Interviewer: A tryptophan on a loop marks this site on TlyA, a 16S/23S rRNA (cytidine-2'-O)-methyltransferase from Alphaproteobacteria.

The target sequence is: MKKLKKRLDEILVERNITQSRTKAQAMIMAGEVYVEDKKITKSGLNFFVNSKIIIKKFEKEWVSRGAIKLLKAINYFKIDLVDKICLDLGASTGGFTQVMLQNKAKKIYSIDVGKNQLNEKLLKEKKIVNIEKTNARYLNVELIKEEIDILVCDVSFISLKKVIKPNLCFLKDRAKIITLVKPQFEGKRKDLNKGVIKNSNVHHRICEDIKNWIKIECNSDLLGMVESPIKGPKGNKEFFIAAEYYK

The starting 94-residue minibinder is: MTAEERIAELAERLAKGEKLSKDEALDLIWGSIMALIDFMQKNGFFDREGLLRILYIMSRMIGKVRAGEELSPEEKQQLADFGMNILELIEEHR

The two are predicted to dock like this:
Amino acid sequence: MKKLKKRLDEILVERNITQSRTKAQAMIMAGEVYVEDKKITKSGLNFFVNSKIIIKKFEKEWVSRGAIKLLKAINYFKIDLVDKICLDLGASTGGFTQVMLQNKAKKIYSIDVGKNQLNEKLLKEKKIVNIEKTNARYLNVELIKEEIDILVCDVSFISLKKVIKPNLCFLKDRAKIITLVKPQFEGKRKDLNKGVIKNSNVHHRICEDIKNWIKIECNSDLLGMVESPIKGPKGNKEFFIAAEYYK
Amino acid sequence: MTAEERIAELAERLAKGEKLSKDEALDLIWGSIMALIDFMQKNGFFDREGLLRILYIMSRMIGKVRAGEELSPEEKQQLADFGMNILELIEEHR
């Protein structure tokens, strides 16, 4: 049909550029679709089915799904990262670090126990201080040259309590603590079923324990709690707790 | 006003060339992101690569707005289209 017009998202599917209209819409929303050499970001615009279409894949993207988690937290709690000195406990490939960088943090200390974990594109950023092969429980005070405005914590296989408490000494008065609660690493073995906690009463109990611990042991005022937008690798629910620290 | 109505209002104003306040721009960006995530969860769909690319772009816009930087005309068009695309997607699957 040589004169037919259809929606751009439909044309992408018909040409086998994507498997579904929803995936086509995602490509269009990301600005990856050019029709007759013009970037088209409105998925419902009609074009001739034989129009020239070029896909230009976006080269810069999130280094991990972890970025989605922190992005929800900073917007939910209305955390201001502009010109802040940040500490990223459990940086891994750098999802949290990247969110903080994009949100105009001044400097980010990225701590991970592993070697060569941080994405190479982040390693080139002058604002990022990559501290690898380092257990955050025993972070050397000489490595942290400045007081911290924002502490984020995303650790696995250890209680967040054991990681956060030793690092309170680096925080400014009124610093923000934003921590991801992974119930499977905070609960008792009896509450686990093949590494997963599905019982919402257990989730509640664990989160309340962490909230109380933050208030009392970290001398902090709670800003709140929100469920992470995505589950952990085995389907575990995860929760953010944010607080304001007082020296 | 519902989240969808707020997105529609702000996206339409932005598309017409109106300047949004800092809070209005953040409402549009974040409201649209959360609507997209909610849509994907409710419909059993998760396009990881597509979502990550969209979030990367939108997070940069959030950072610019919070820092008081002006969005480019191209970024404004993309943001307005993002809001409208999400609303259309939701309506099609209602």
């Amino acid at each position: 049909m040589k004169k037919l017009k259809k929606r751009l998202d439909e044309i992408l599917v018909e040409r086998n550029i994507t498997q579904s209209r929803t995936k086509a819409q995602a490509m269009i929303m990301a600005g990856e679709v050019y029709v007759e050499d013009k970037k088209i970001t409105k998925s419902g615009l009609n074009f001739f089915v034989n129009s020239k279409i070029i896909i230009k894949k976006f080269e810069k993207e999130w280094v991990s799904r972890g970025a989605i988690k922190l992005l929800k937290a900073i917007n939910y709690f209305k955390i201001d990262l502009v010109d802040k000195i940040c500490l990223d406990l459990g940086a891994s490939t750098g999802g949290f670090t990247q969110v903080m960088l994009q949100n105009k943090a001044k400097k980010i200390y990225s701590i991970d126990v592993g070697k060569n974990q941080l994405n190479e594109k982040l390693l080139k950023e002058k604002k990022i201080v990559n501290i690898e092969k380092t257990n955050a429980r025993y972070l050397n005070v000489e490595l942290i040259k400045e007081e911290i405005d924002i502490l984020v914590c995303d650790v696995s296989f250890i209680s967040l309590k054991k990681v956060i408490k030793p690092n309170l000494c680096f925080l400014k008065d009124r610093a923000k603590i934003i921590t991801l609660v992974k119930p499977q690493f905070e609960g008792k073995r009896k509450d686990l079923n093949k590494g997963v906690i599905k019982n919402s009463n257990v989730h509640h109990r664990i989160c309340e324990d962490i909230k109380n611990w933050i208030k009392i042991e970290c001398n902090s005022d709670l800003l709140g709690m929100v469920e992470s937008p995505i589950k952990g690798p085995k389907g575990n629910k995860e929760f953010f707790i944010a607080a304001e620290y007082y020296k | 006003m519902t989240a969808e109505e707020r997105i529609a209002e702000l996206a339409e104003r932005l598309a017409k060339g109106e300047k949004l306040s800092k809070d209005e721009a953040l409402d549009l960006i974040w409201g649209s992101i959360m609507a997209l995530i909610d849509f994907m969860q409710k419909n059993g769909f998760f396009d990881r690569e597509g979502l990550l690319r969209i979030l990367y772009i939108m997070s940069r816009m959030i950072g610019k707005v919070r820092a008081g930087e002006e969005l480019s005309p191209e970024e404004k068009q993309q943001l307005a289209d993002f809001g409208m695309n999400i609303l259309e997607l939701i309506e099609e699957h209602r």

What kind of evidence do we have?

Designer: All structures and changes in binding are computed, not measured. Each design is compared with the baseline, the best one so far.

Interviewer: What happens to binding when the binder carries M84Q?

Designer: It is predicted to improve. On helix 4, methionine has no steady partner, whereas glutamine hydrogen-bonds to the target's K42. An amide probably suits that lysine better than a nonpolar side chain does. Q84 joins the baseline.

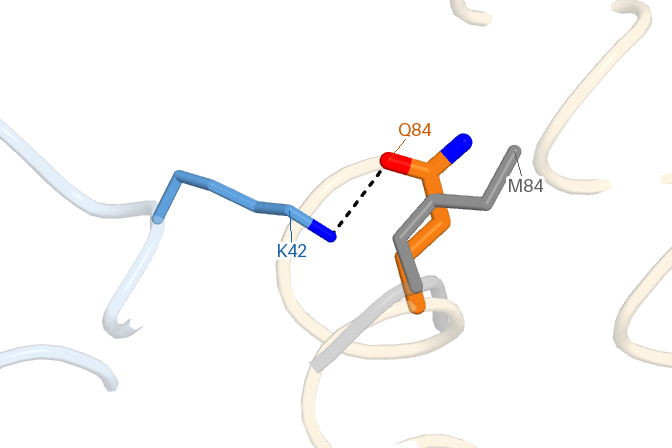
M84Q beside target K42, with the old side chain gray, the new one orange and target residues blue. Throughout, dashed lines are the polar contacts of just the one model drawn; the discussion ignores those that don't recur across predictions.

Interviewer: How would you categorise L52I together with N85D?

Designer: As strongly affinity-reducing in the prediction, so both are dropped. L52 on helix 3 rests against target V63 and S64, while N85 on helix 4 touches target M29 and hydrogen-bonds to T41 and S43. This design cannot be placed reliably on the target, and neither replacement can be blamed alone.

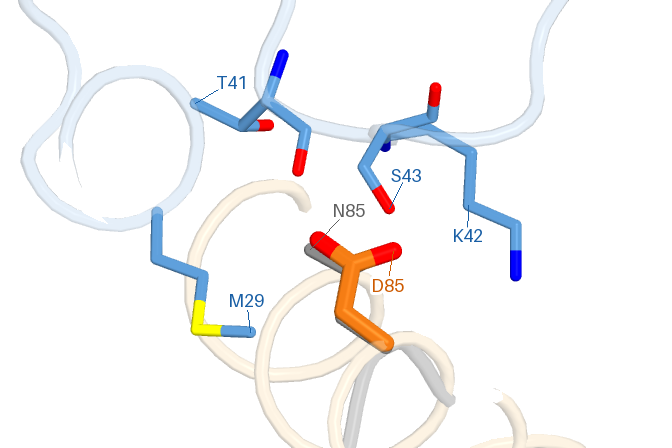
N85D, overlaid on the baseline's pose, near target M29, T41, K42 and S43.

Interviewer: Can you summarise the consequence of Y56L?

Designer: Greatly reduced predicted binding. The helix 3 tyrosine spans target E61, V63 and Q102, but leucine reaches only F58. Binder E49 also ends up near the like-charged target E61. The broad ring seems to matter, and it stays.

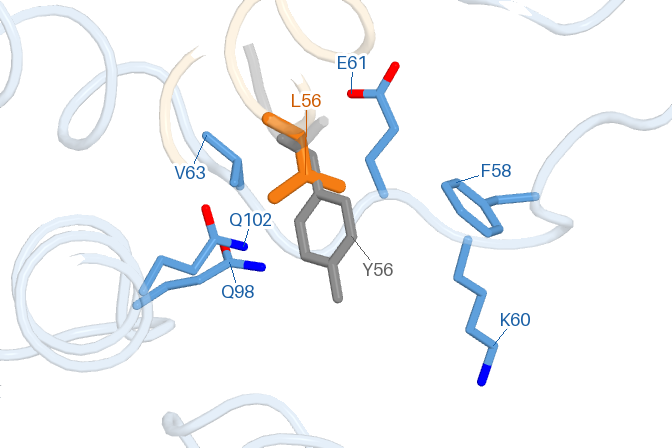
Y56L among target F58, E61, V63 and Q102.

Interviewer: What does E92F do to binding?

Designer: It is expected to deteriorate. The helix 4 glutamate forms a salt bridge with target R21, which phenylalanine only grazes. Losing the charge pair is the likely cost, so E92 remains.

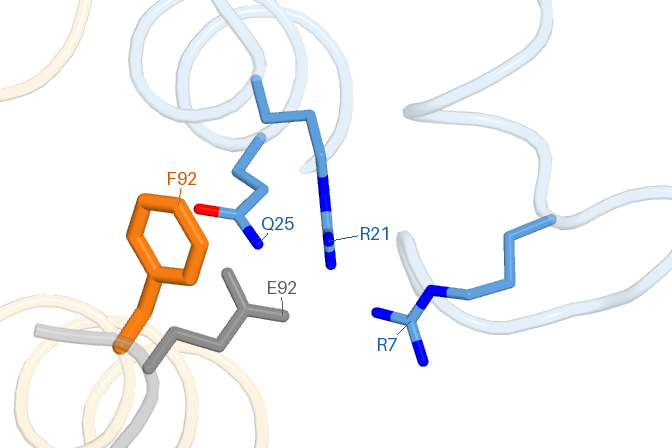
E92F near target R7, R21 and Q25.

Interviewer: Which category does F45Q fall into?

Designer: Affinity-enhancing, as modelled, and it is kept. The binder's loop phenylalanine leans on target T22, while glutamine holds no steady contact, which does not explain the gain. The benefit may be indirect, since binder L52 now meets target R65 and binder S59 meets the target's tryptophan, W62.

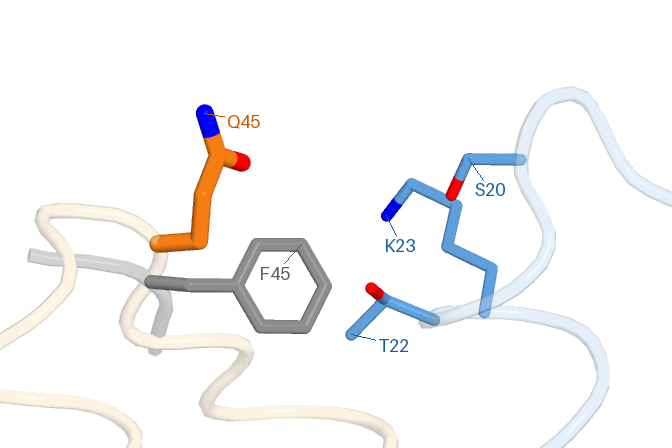
F45Q beside target S20, T22 and K23.

Interviewer: How would you sum up Y56Q?

Designer: Reduced binding is predicted. In this baseline, tyrosine covers target F58, K60, E61, W62 and Q102. Glutamine touches F58, E61 and V63 and hydrogen-bonds to the E61 backbone, but that apparently cannot make up for the ring's reach. As with leucine, the Q102 contact disappears. Y56 is retained.

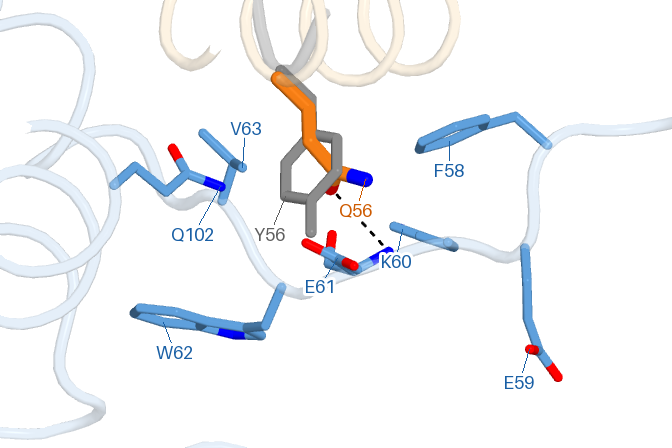
Y56Q among target F58, E61, W62, V63 and Q102.

Interviewer: What happens with L52W?

Designer: Computed binding weakens, so leucine stays. Both residues make a backbone hydrogen bond with target W62 and touch R65 and I68. Tryptophan gains target I230 but stops packing against W62, which suggests that leucine's size fits this spot better.

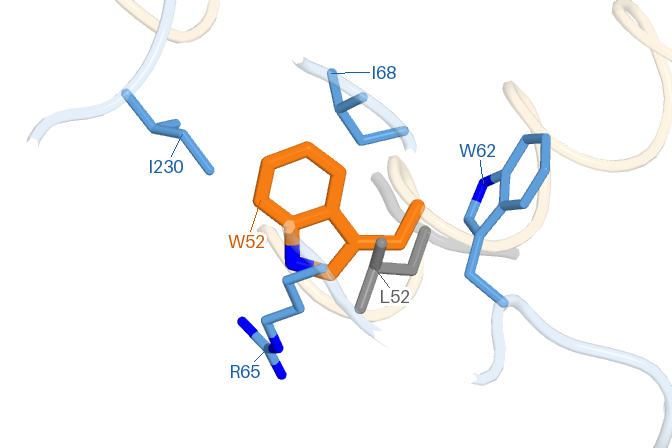
L52W near target W62, R65, I68 and I230.

Interviewer: How do you classify I57V?

Designer: As about affinity-neutral in the prediction. Either side chain on helix 3 lies against target F58, so isoleucine's extra carbon appears to add little. The baseline is unchanged.

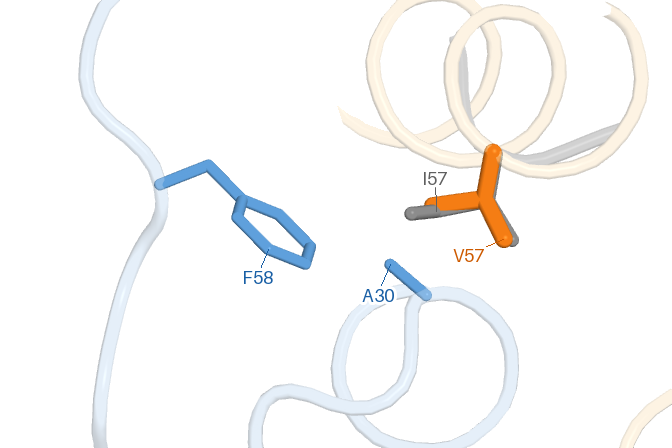
I57V beside target A30 and F58.

Interviewer: What is the consequence of E74Y?

Designer: Sharply reduced binding, as modelled. The helix 4 glutamate lies along target K39 and forms a salt bridge with it, whereas tyrosine finds no lasting partner. Charge pairing probably matters here too, and E74 is kept.

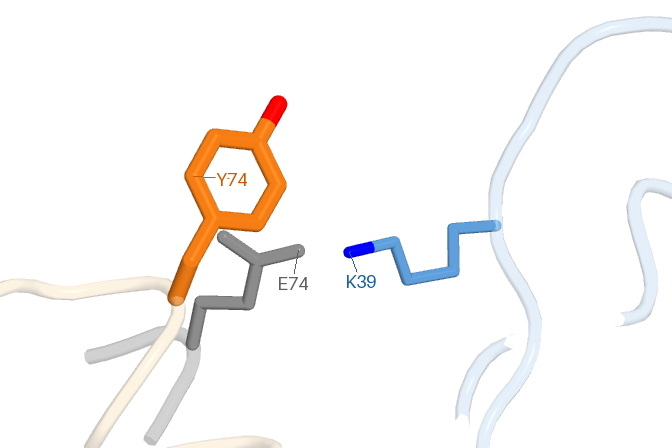
E74Y beside target K39.

Interviewer: How does binding respond to D81L?

Designer: It is predicted to deteriorate badly. The helix 4 aspartate hydrogen-bonds to target T41 and touches K42, and leucine keeps only the K42 contact. Binder Q78 also loses its hold on target M29 and T41, so a small polar network may be coming apart. D81 stays.

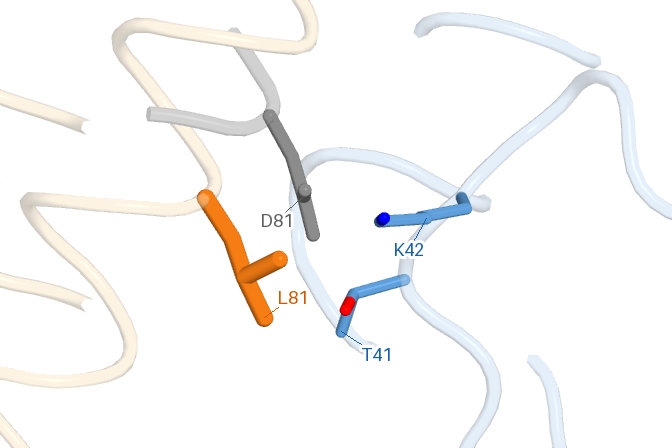
D81L next to target T41 and K42.

Interviewer: Where do you place I57F combined with R66M?

Designer: It is computed to be roughly affinity-neutral. On helix 3, F57 adds target A30, G31 and T41 to the existing F58 contact, while M66 merely touches target N75, to which arginine hydrogen-bonds. The effects could cancel or both be small. This design is not carried forward.

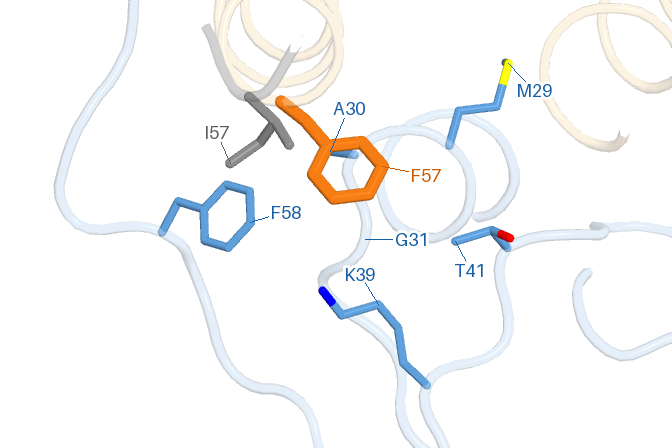
I57F among target A30, G31, T41 and F58.

Interviewer: What is your summary of I62R?

Designer: Enhanced predicted binding. The helix 3 isoleucine only brushes target N75 and N103. Arginine hydrogen-bonds to both, and to the backbone of target I74 and I79. Its length and hydrogen-bond donors seem well matched to this cluster of acceptors. R62 enters the baseline.

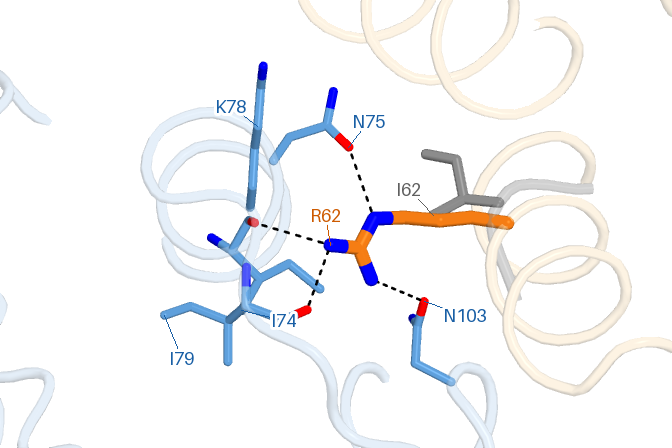
I62R among target I74, N75, I79 and N103.

Interviewer: What happens when the binder carries R60K and R66M?

Designer: Binding is expected to improve, and both are adopted. K60 on helix 3 touches target Q102, as arginine does. In this baseline, R66 forms a salt bridge with target D80, hydrogen-bonds to the K78 backbone and touches V82, while methionine simply rests against D80. These contacts do not explain the gain, and neither replacement can take the credit alone.

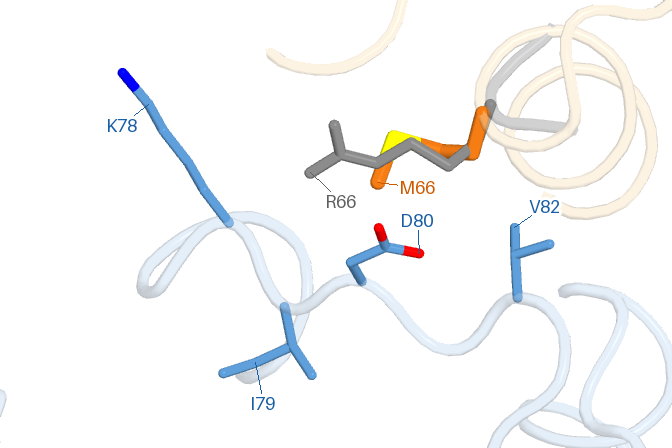
R66M near target K78, I79, D80 and V82.

Interviewer: How would you categorise R48N?

Designer: As affinity-enhancing, by prediction, so it is kept. The binder's loop arginine has no stable contact, whereas asparagine settles against target K23. A neutral side chain is plausibly easier to place beside that lysine. Binder F39 and Q45 also reach target T22, though binder D81 and F82 lose some packing.

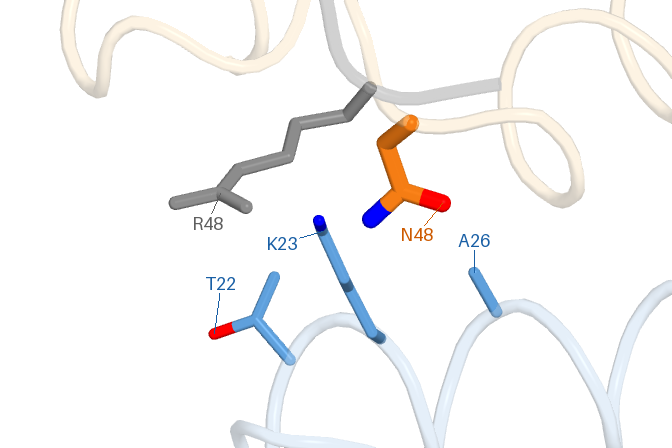
R48N beside target T22, K23 and A26.

Interviewer: Which design is best overall?

Designer: The one carrying F45Q, R48N, R60K, I62R, R66M and M84Q. It is predicted to bind far better than the start, with a confidently modelled interface.

Its sequence is: MTAEERIAELAERLAKGEKLSKDEALDLIWGSIMALIDFMQKNGQFDNEGLLRILYIMSKMRGKVMAGEELSPEEKQQLADFGQNILELIEEHR

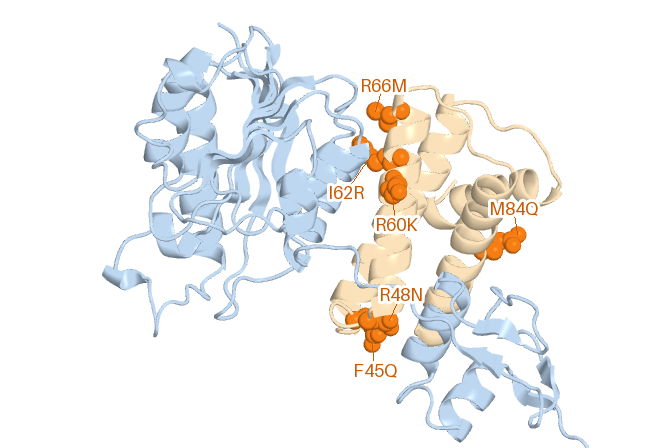
The final complex, with the target pale blue, the binder pale orange and side chains that differ from the start as orange spheres.

Interviewer: What does this target want from a binder?

Designer: The predictions favor a helix 3 that lies across target W62, I68 and L71, with leucine at 52, a broad tyrosine at 56 and arginine at 62 to donate hydrogen bonds. Binder W30, I33, M34 and I37 add nonpolar packing alongside, though no replacement probes them. Position 57 appears tolerant of different nonpolar sizes.

They also favor neutral amides at binder positions 45, 48 and 84, and acidic residues at 74, 81 and 92, although E74 and D81 show no steady contacts in the final model. Avoid swapping those acids for aromatic or nonpolar side chains, shrinking Y56, enlarging L52 to tryptophan or combining L52I with N85D, since each lowers predicted binding.